# Reshaping a nanobody against an AlpA family regulator

The surface this nanobody covers is part helix and part loop, with aromatic and aliphatic side chains, acidic residues and exposed backbone. It belongs to an AlpA family transcriptional regulator from Paracoccaceae, and the sequence shown may be one domain of that protein. All structures and binding outcomes here are computed, not measured.

Target sequence: MDKNRLLSRDEVAEIYGISKRFLETAAMRDASPPAVRLGHRTVRYRVADIEAWIEAQTGTTTDRSGSG

Starting nanobody: QVQLVESGGGSVQAGGSLRLSCAASGSTSSNLYLGWFRQAPGKEREGVAALFSVLGSTYYADSVKGRFTVSLDNAKNTVYLQMNSLKPEDTALYYCAALREFSPSPLAPGAYDYWGQGTQVTVSA

A model of the two together, with the target as the first chain:
């Protein structure tokens, strides 16, 4: 997926399974994914930022299997 | 609802290799994690390996790192566990499991909603 693509909140939940409740709980601890504001009322999430946030929530270092 | 069917278990000598397969069917497009778990007699079920399908990220128990590899064939909805350098302590009933939500603990069995019936792996000395 294009790492610079901007996703709506609904797209984040659909693609990554991060529920609104889970995001709200993380936001209460100032731990939510970084958001991009487009104008006054539109909030989006950059794919690269969401993916980095997921890895941070899952622990320290996550190896991607690259075996051939 | 998701159904998971494991295969590929069997008996092998220590140092040998086996490849387990887990075919997923049903509403599989929402499976975010596919994991392998095992339970030896008298022990609790433990996470072995897991794959986050969206990123391809993999997670391994320390006891299997470098020996086991999890992979996914999206076209077949099938997850594999390649097990190399097998040891007698790897003897267990191996389960495939699926999780449809984000989890910070992908090797924790309590996170997973859907389970297969298991396939036996026996490693003799």
């Amino acid at each position: 997926m294009d790492k610079n693509r901007l996703l709506s909140r609904d797209e984040v939940a659909e693609i990554y399974g991060i529920s609104k409740r889970f995001l709200e709980t993380a936001a209460m601890r100032d731990a939510s994914p970084p958001a991009v504001r487009l104008g006054h009322r539109t909030v989006r999430y950059r794919v690269a930022d969401i993916e980095a946030w997921i890895e941070a929530q899952t622990g320290t270092t996550t190896d991607r299997s690259g075996s051939g | 609802q998701v159904q998971l069917v494991e295969s590929g278990g069997g008996s092998v000598q220590a140092g040998g290799s086996l490849r387990l397969s887990c075919a997923a069917s049903g509403s599989t497009s929402s499976n975010l994690y596919l994991g392998w778990f095992r339970q030896a007699p008298g022990k609790e079920r433990e996470g072995v390996a897991a794959l986050f399908s969206v990123l391809g990220s993999t997670y391994y128990a320390d006891s299997v790192k470098g020996r086991f590899t999890v992979s996914l064939d999206n076209a077949k909805n099938t997850v594999y566990l390649q097990m190399n350098s097998l040891k007698p302590e790897d003897t267990a009933l191996y389960y495939c499991a699926a999780l449809r939500e984000f989890s910070p603990s992908p090797l924790a069995p309590g996170a997973y909603d859907y389970w297969g019936q298991g396939t036996q792996v026996t490693v003799s000395a």

All three binding loops take part at the start. In CDR1, Leu32 rests on target Tyr16 and Gly17. In CDR2, Phe52, Val54, Leu55 and Tyr59 meet target Ile54, Tyr16, Glu51 and Thr58, respectively. In CDR3, Pro106 also touches target Thr58, while Phe102 lies against target Ile18, Phe22, Trp53, Ile54 and Gln57 and hydrogen-bonds to target Gly17, backbone to backbone.

Each round mutates the parent, meaning the best binder so far.

## Round 1: Glu101→Gln

In the model, this variant seems to bind about as strongly as the parent, which stays. Both side chains only graze target Gly17, suggesting that the charge at this CDR3 position matters little. The pose shifts, and binder Phe102 leaves target Phe22 at no apparent cost.

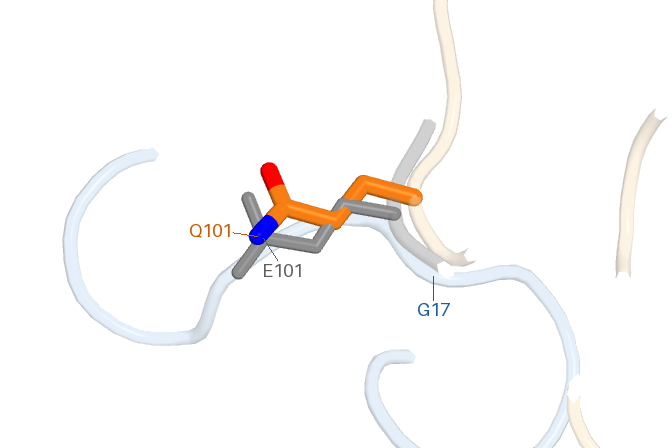
Glu101→Gln beside target Gly17, with the old side chain gray, the new one orange and the target blue. Each close-up shows one of several predicted models, with close polar atoms joined by dashes; the text goes by what most predictions agree on, which may be fewer bonds.

## Round 2: Ser57→Asp and Pro104→Gln

If these mutations are introduced, binding is predicted to weaken, so neither is kept. In the parent, Ser57 brushes target Glu55, and Pro104 brushes target Gln57 and Thr58. The variant cannot be placed reliably. Aspartate may repel the nearby glutamate, and losing proline may loosen CDR3, but the effects cannot be separated.

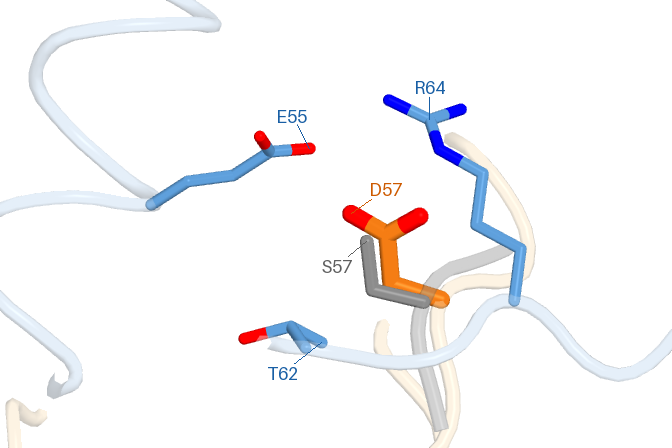
Ser57→Asp overlaid on the parent's pose, with target Glu55, Thr62 and Arg64.

## Round 3: Leu32→Ser, Thr58→Leu and Phe102→Val

Compared with the parent, this variant's predicted binding is judged worse, and it is dropped. Its pose is uncertain, so only the old contacts offer clues. Serine offers less surface to target Tyr16, and valine lacks the reach of the Phe102 ring. Binder Thr58 also gives up the hydroxyl that probably makes its hydrogen bond to the backbone of target Asp63.

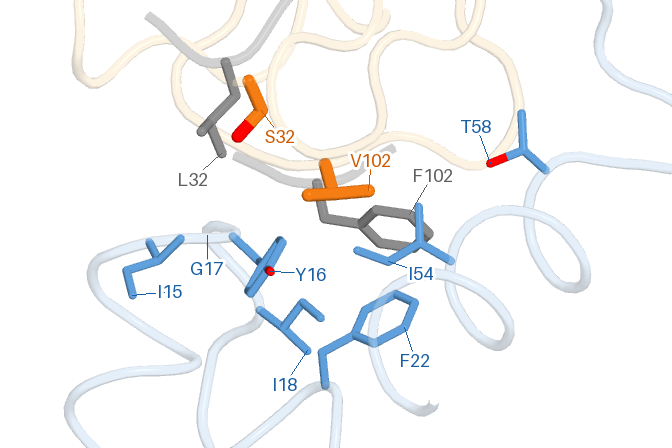
Phe102→Val and Leu32→Ser overlaid on the parent's pose, near target Tyr16, Gly17, Ile18 and Ile54.

## Round 4: Ser53→Arg

Carrying Ser53→Arg, the binder improves in predicted binding and becomes the new parent. Neither residue at this CDR2 position keeps a steady hold on the target, so direct contacts do not explain the gain. The pose shifts, which may point to an indirect effect on the loop.

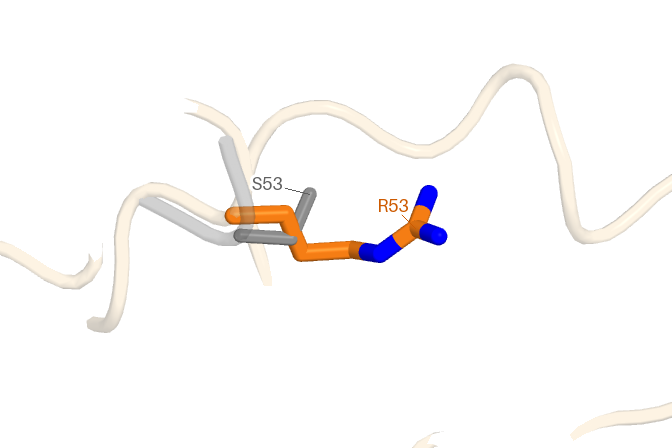
Ser53→Arg with the earlier binder laid onto the new pose and no target residue close enough to draw.

## Round 5: Tyr59→Ser and Ala108→Tyr

For this pair, the computed verdict is unfavorable, and the parent stays. Binder Tyr59 lies against target Thr58 and Thr60, whereas binder Ala108 has no lasting contact. No dependable pose emerges for the variant. Serine may be too small to replace the ring, or the new tyrosine may crowd CDR3.

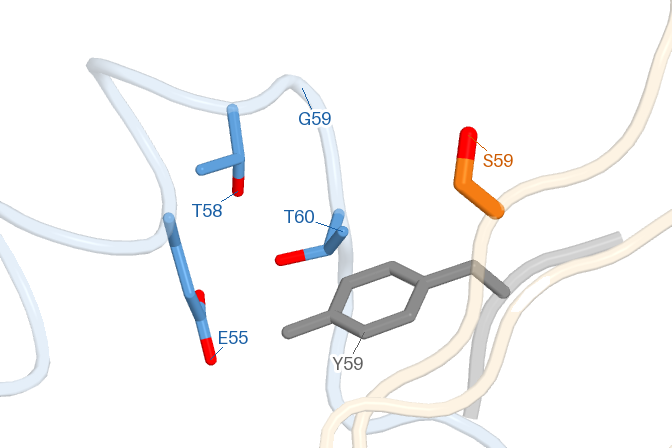
Tyr59→Ser with target Glu55, Thr58, Gly59 and Thr60.

## Round 6: Leu32→Phe, Phe102→Leu and Pro106→Val

This variant appears in the model to bind far less strongly than the parent, and it is discarded. The replaced residues cover target Tyr16, the patch around Trp53, and Thr58, respectively, and their successors cannot be placed with confidence. All three remain nonpolar, so shape probably matters as well as hydrophobicity.

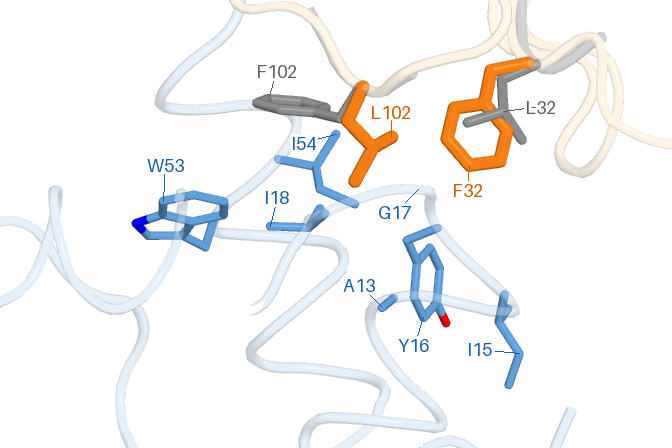
Phe102→Leu and Leu32→Phe overlaid on the parent's pose, near target Tyr16, Ile18, Trp53 and Ile54.

## Round 7: Leu32→Ile and Val54→Pro

With these mutations introduced, binding is expected to improve, and both are carried forward. In a shifted pose, binder Ile32 still covers target Tyr16 and Gly17. Binder Pro54 keeps valine's contact with target Tyr16 but not with Ile15. Neither gains a partner, so the benefit may come from fit or stiffness: both branched isoleucine and cyclic proline restrict the backbone.

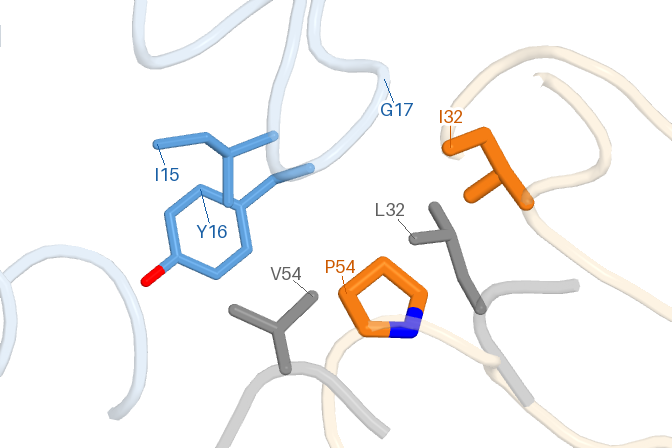
Leu32→Ile and Val54→Pro with target Ile15, Tyr16 and Gly17.

## Round 8: Phe52→Arg, Leu99→Arg and Ser103→Thr

Set against the parent, this variant is judged better in modelled binding and replaces it. Binder Arg52 preserves phenylalanine's packing on target Ile54 and adds salt bridges to target Glu51 and Glu55. Arginine suits such a helix face, with a nonpolar stem for the isoleucine and a charged tip for the acids.

Binder Arg99, like the leucine before it, has no steady contact, and Thr103 only skims the target. As the pose shifts, binder Pro54 gains target Met1 and Ile15, binder Leu55 gains target Lys3, and CDR3 leaves target Phe22. Arg52 is the most visible change, but no variant isolates it.

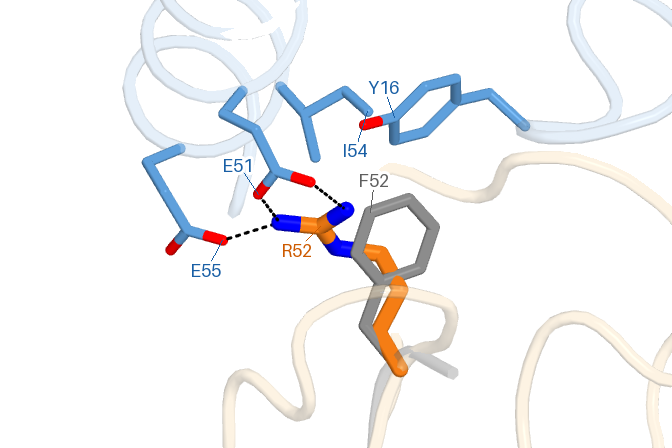
Phe52→Arg with the earlier binder laid onto the new pose, beside target Tyr16, Glu51, Ile54 and Glu55.

## Round 9: Arg100→Leu

With Arg100→Leu, the binder is essentially unchanged in predicted binding, and the parent stays. Either residue makes only glancing contact with target Gly17, which may explain why such different side chains are tolerated.

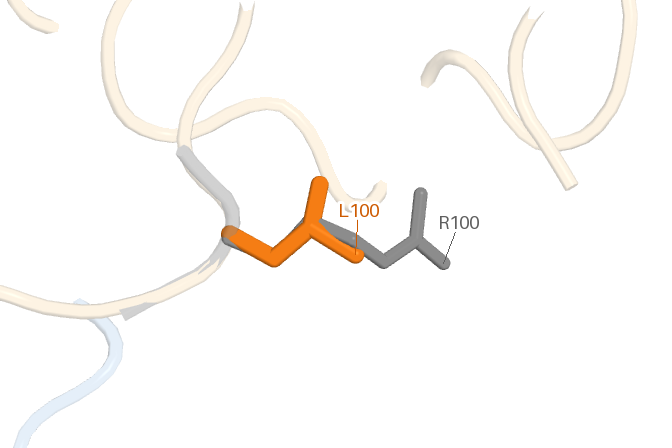
Arg100→Leu, with no target residue near enough to draw.

## Round 10: Ser105→Asn, Leu107→Met and Gly110→Tyr

The predicted verdict on these CDR3 mutations is unfavorable, and none is kept. Binder position 105 loses its light touch on target Gly59 and Ser67, position 107 stays marginal near target Thr61, and position 110 still has no stable partner. Elsewhere, binder Ile32 loses target Gly17. These small changes do not clearly explain the decline.

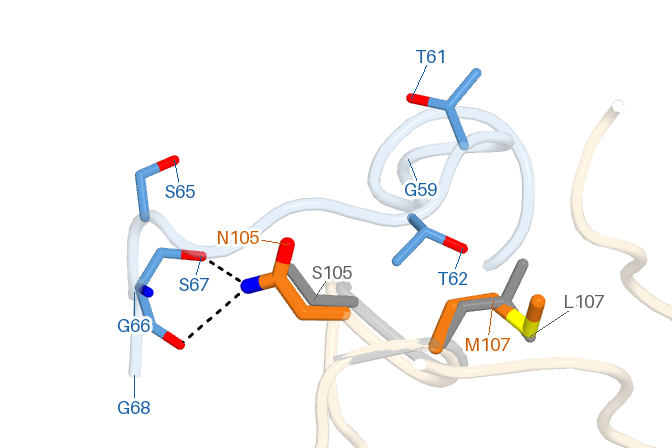
Ser105→Asn and Leu107→Met near target Gly59, Thr61, Thr62 and Ser67.

## Round 11: Ser57→Glu, Arg100→Asn and Pro104→Arg

Modelled binding looks far weaker than the parent's, so the variant is set aside. It has no trustworthy pose. In the parent, Pro104 now rests on target Gly68 and shares a backbone hydrogen bond with target Gly59, while Ser57 sits near target Glu51 and Glu55. As in round 2, charge repulsion or the loss of proline could be responsible.

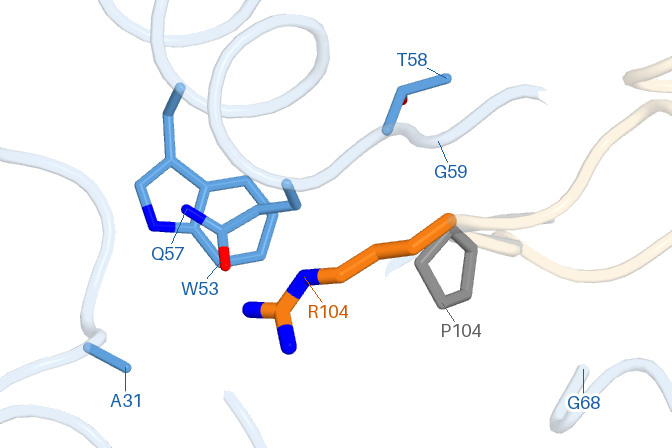
Pro104→Arg overlaid on the parent's pose, near target Trp53, Gln57, Gly59 and Gly68.

## Round 12: Pro106→Leu

If leucine replaces Pro106, binding is predicted to weaken sharply, so proline stays. Leucine still meets target Thr58, but the pose moves: binder Pro104 loses its bond to target Gly59, and binder Ile32 loses target Gly17. New hydrogen bonds from binder Tyr33 and Ser57 to target Tyr16 and Glu55 evidently do not compensate. Proline probably holds CDR3 in a useful shape.

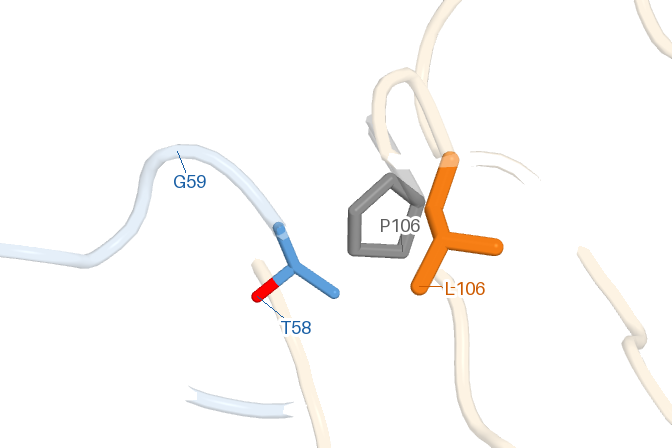
Pro106→Leu with target Thr58 and Gly59.

## Round 13: Tyr33→Leu and Pro54→Ala

Weighed against the parent, this variant is judged about equivalent in predicted binding and is not adopted. Binder position 33 loses a faint contact with target Ile54, and Ala54 keeps target Tyr16 but not Met1 or Ile15. In the shifted pose, binder Arg52 trades its salt bridges for a hydrogen bond to target Thr58, while binder Leu55 exchanges target Lys3 for Tyr16 and Ile54. The salt bridges thus appear replaceable.

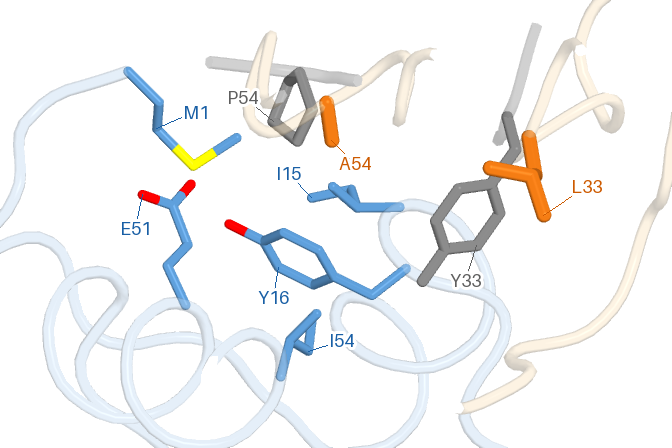
Pro54→Ala and Tyr33→Leu with target Met1, Ile15, Tyr16, Glu51 and Ile54.

## Round 14: Tyr33→Phe and Arg52→His

Carrying this pair, the binder is heavily impaired in computed binding, and the parent stays. No reliable pose is found. Histidine, shorter and mostly neutral, probably cannot match arginine's reach to target Glu51 and Glu55. Binder Tyr33 only grazes target Ile54 and was replaceable in round 13, making His52 the likelier cause.

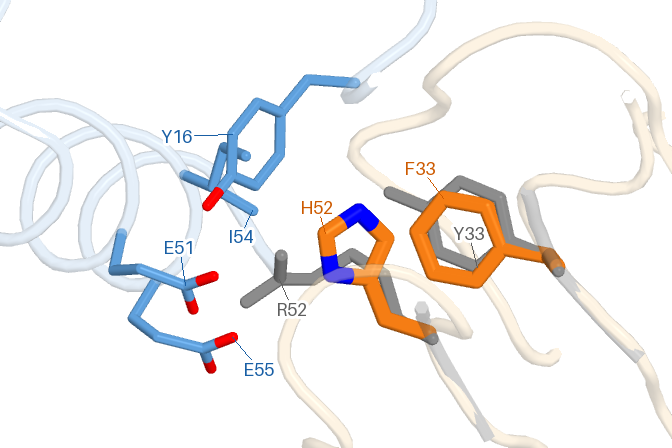
Arg52→His and Tyr33→Phe overlaid on the parent's pose, with target Tyr16, Glu51, Ile54 and Glu55.

## Round 15: Ile32→Leu and Pro104→Ser

This variant seems, by prediction, to bind far less strongly, and it is dropped. Binder Ser104 keeps the backbone bond to target Gly59 but loses Gly68, and binder Leu32 keeps target Tyr16 but loses Gly17. Although binder Leu55 gains target Met1, binder Phe102 loses its bond to target Gly17 and its packing on Ile18 and Trp53. Either mutation may act by unseating that ring.

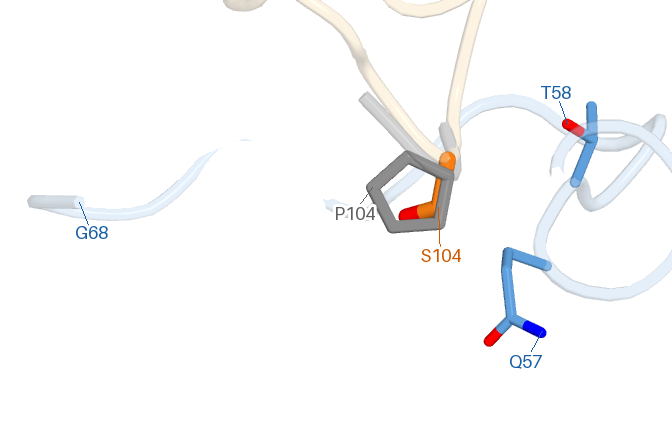
Pro104→Ser with target Gln57, Thr58 and Gly68.

## Round 16: Phe102→Arg

If Phe102→Arg is introduced, binding is expected to weaken greatly, so phenylalanine stays. The parent's ring lies among target Ile18, Trp53, Ile54 and Gln57, while the variant has no convincing pose. This largely nonpolar patch probably offers a buried charge little in return for the water it sheds.

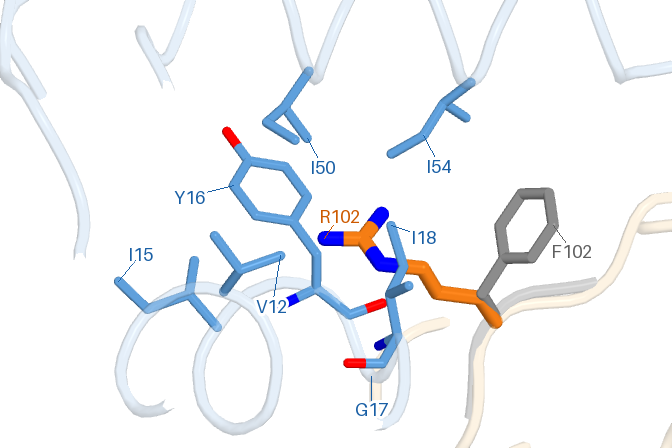
Phe102→Arg overlaid on the parent's pose, near target Tyr16, Gly17, Ile18 and Ile54.

## Round 17: Tyr59→Arg and Ser105→Pro

Here the computed verdict is strongly unfavorable, and the parent stands. Binder Tyr59 hydrogen-bonds to target Glu55 and lies against both it and target Thr58, whereas binder Ser105 barely reaches the target. The variant's placement is uncertain. Arginine may be a poor substitute for the ring even beside an acid, or proline may distort CDR3.

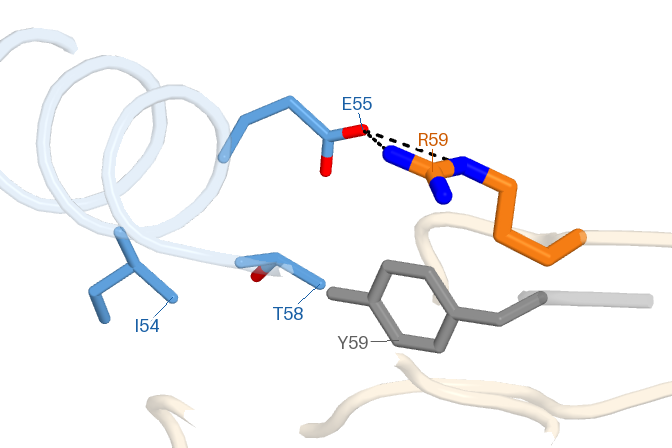
Tyr59→Arg with target Ile54, Glu55 and Thr58.

## The resulting design

The best design is the round 8 variant, predicted to bind far better than the start, with moderate confidence in its interface. It carries Leu32→Ile, Phe52→Arg, Ser53→Arg, Val54→Pro, Leu99→Arg and Ser103→Thr.

Final sequence: QVQLVESGGGSVQAGGSLRLSCAASGSTSSNIYLGWFRQAPGKEREGVAALRRPLGSTYYADSVKGRFTVSLDNAKNTVYLQMNSLKPEDTALYYCAARREFTPSPLAPGAYDYWGQGTQVTVSA

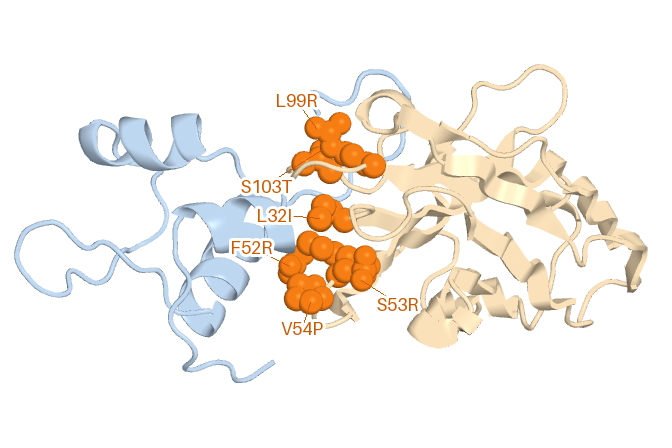
The whole final complex, with the target pale blue, the binder pale orange and side chains that differ from the start as orange spheres.

## What this target wants from a binder

The predictions favor phenylalanine at binder position 102, against target Ile18, Trp53 and Ile54, and proline at 106, beside target Thr58. Single mutations support both, as well as binder Arg53, whose benefit remains unexplained.

Combined mutations point more tentatively to binder Ile32 on target Tyr16 and Gly17, binder Arg52 and Tyr59 along the helix bearing target Glu51 and Glu55, and binder Pro104 beside target Gly59. A compact nonpolar residue appears to suit binder position 54, while positions 100 and 101 tolerate the changes tested singly.

The predictions argue against a charged side chain at binder position 102 and, less certainly, against smaller residues there, acids at 57, histidine at 52 and loss of the ring at 59. They also discourage replacing the CDR3 prolines, even when the substitute keeps a local contact.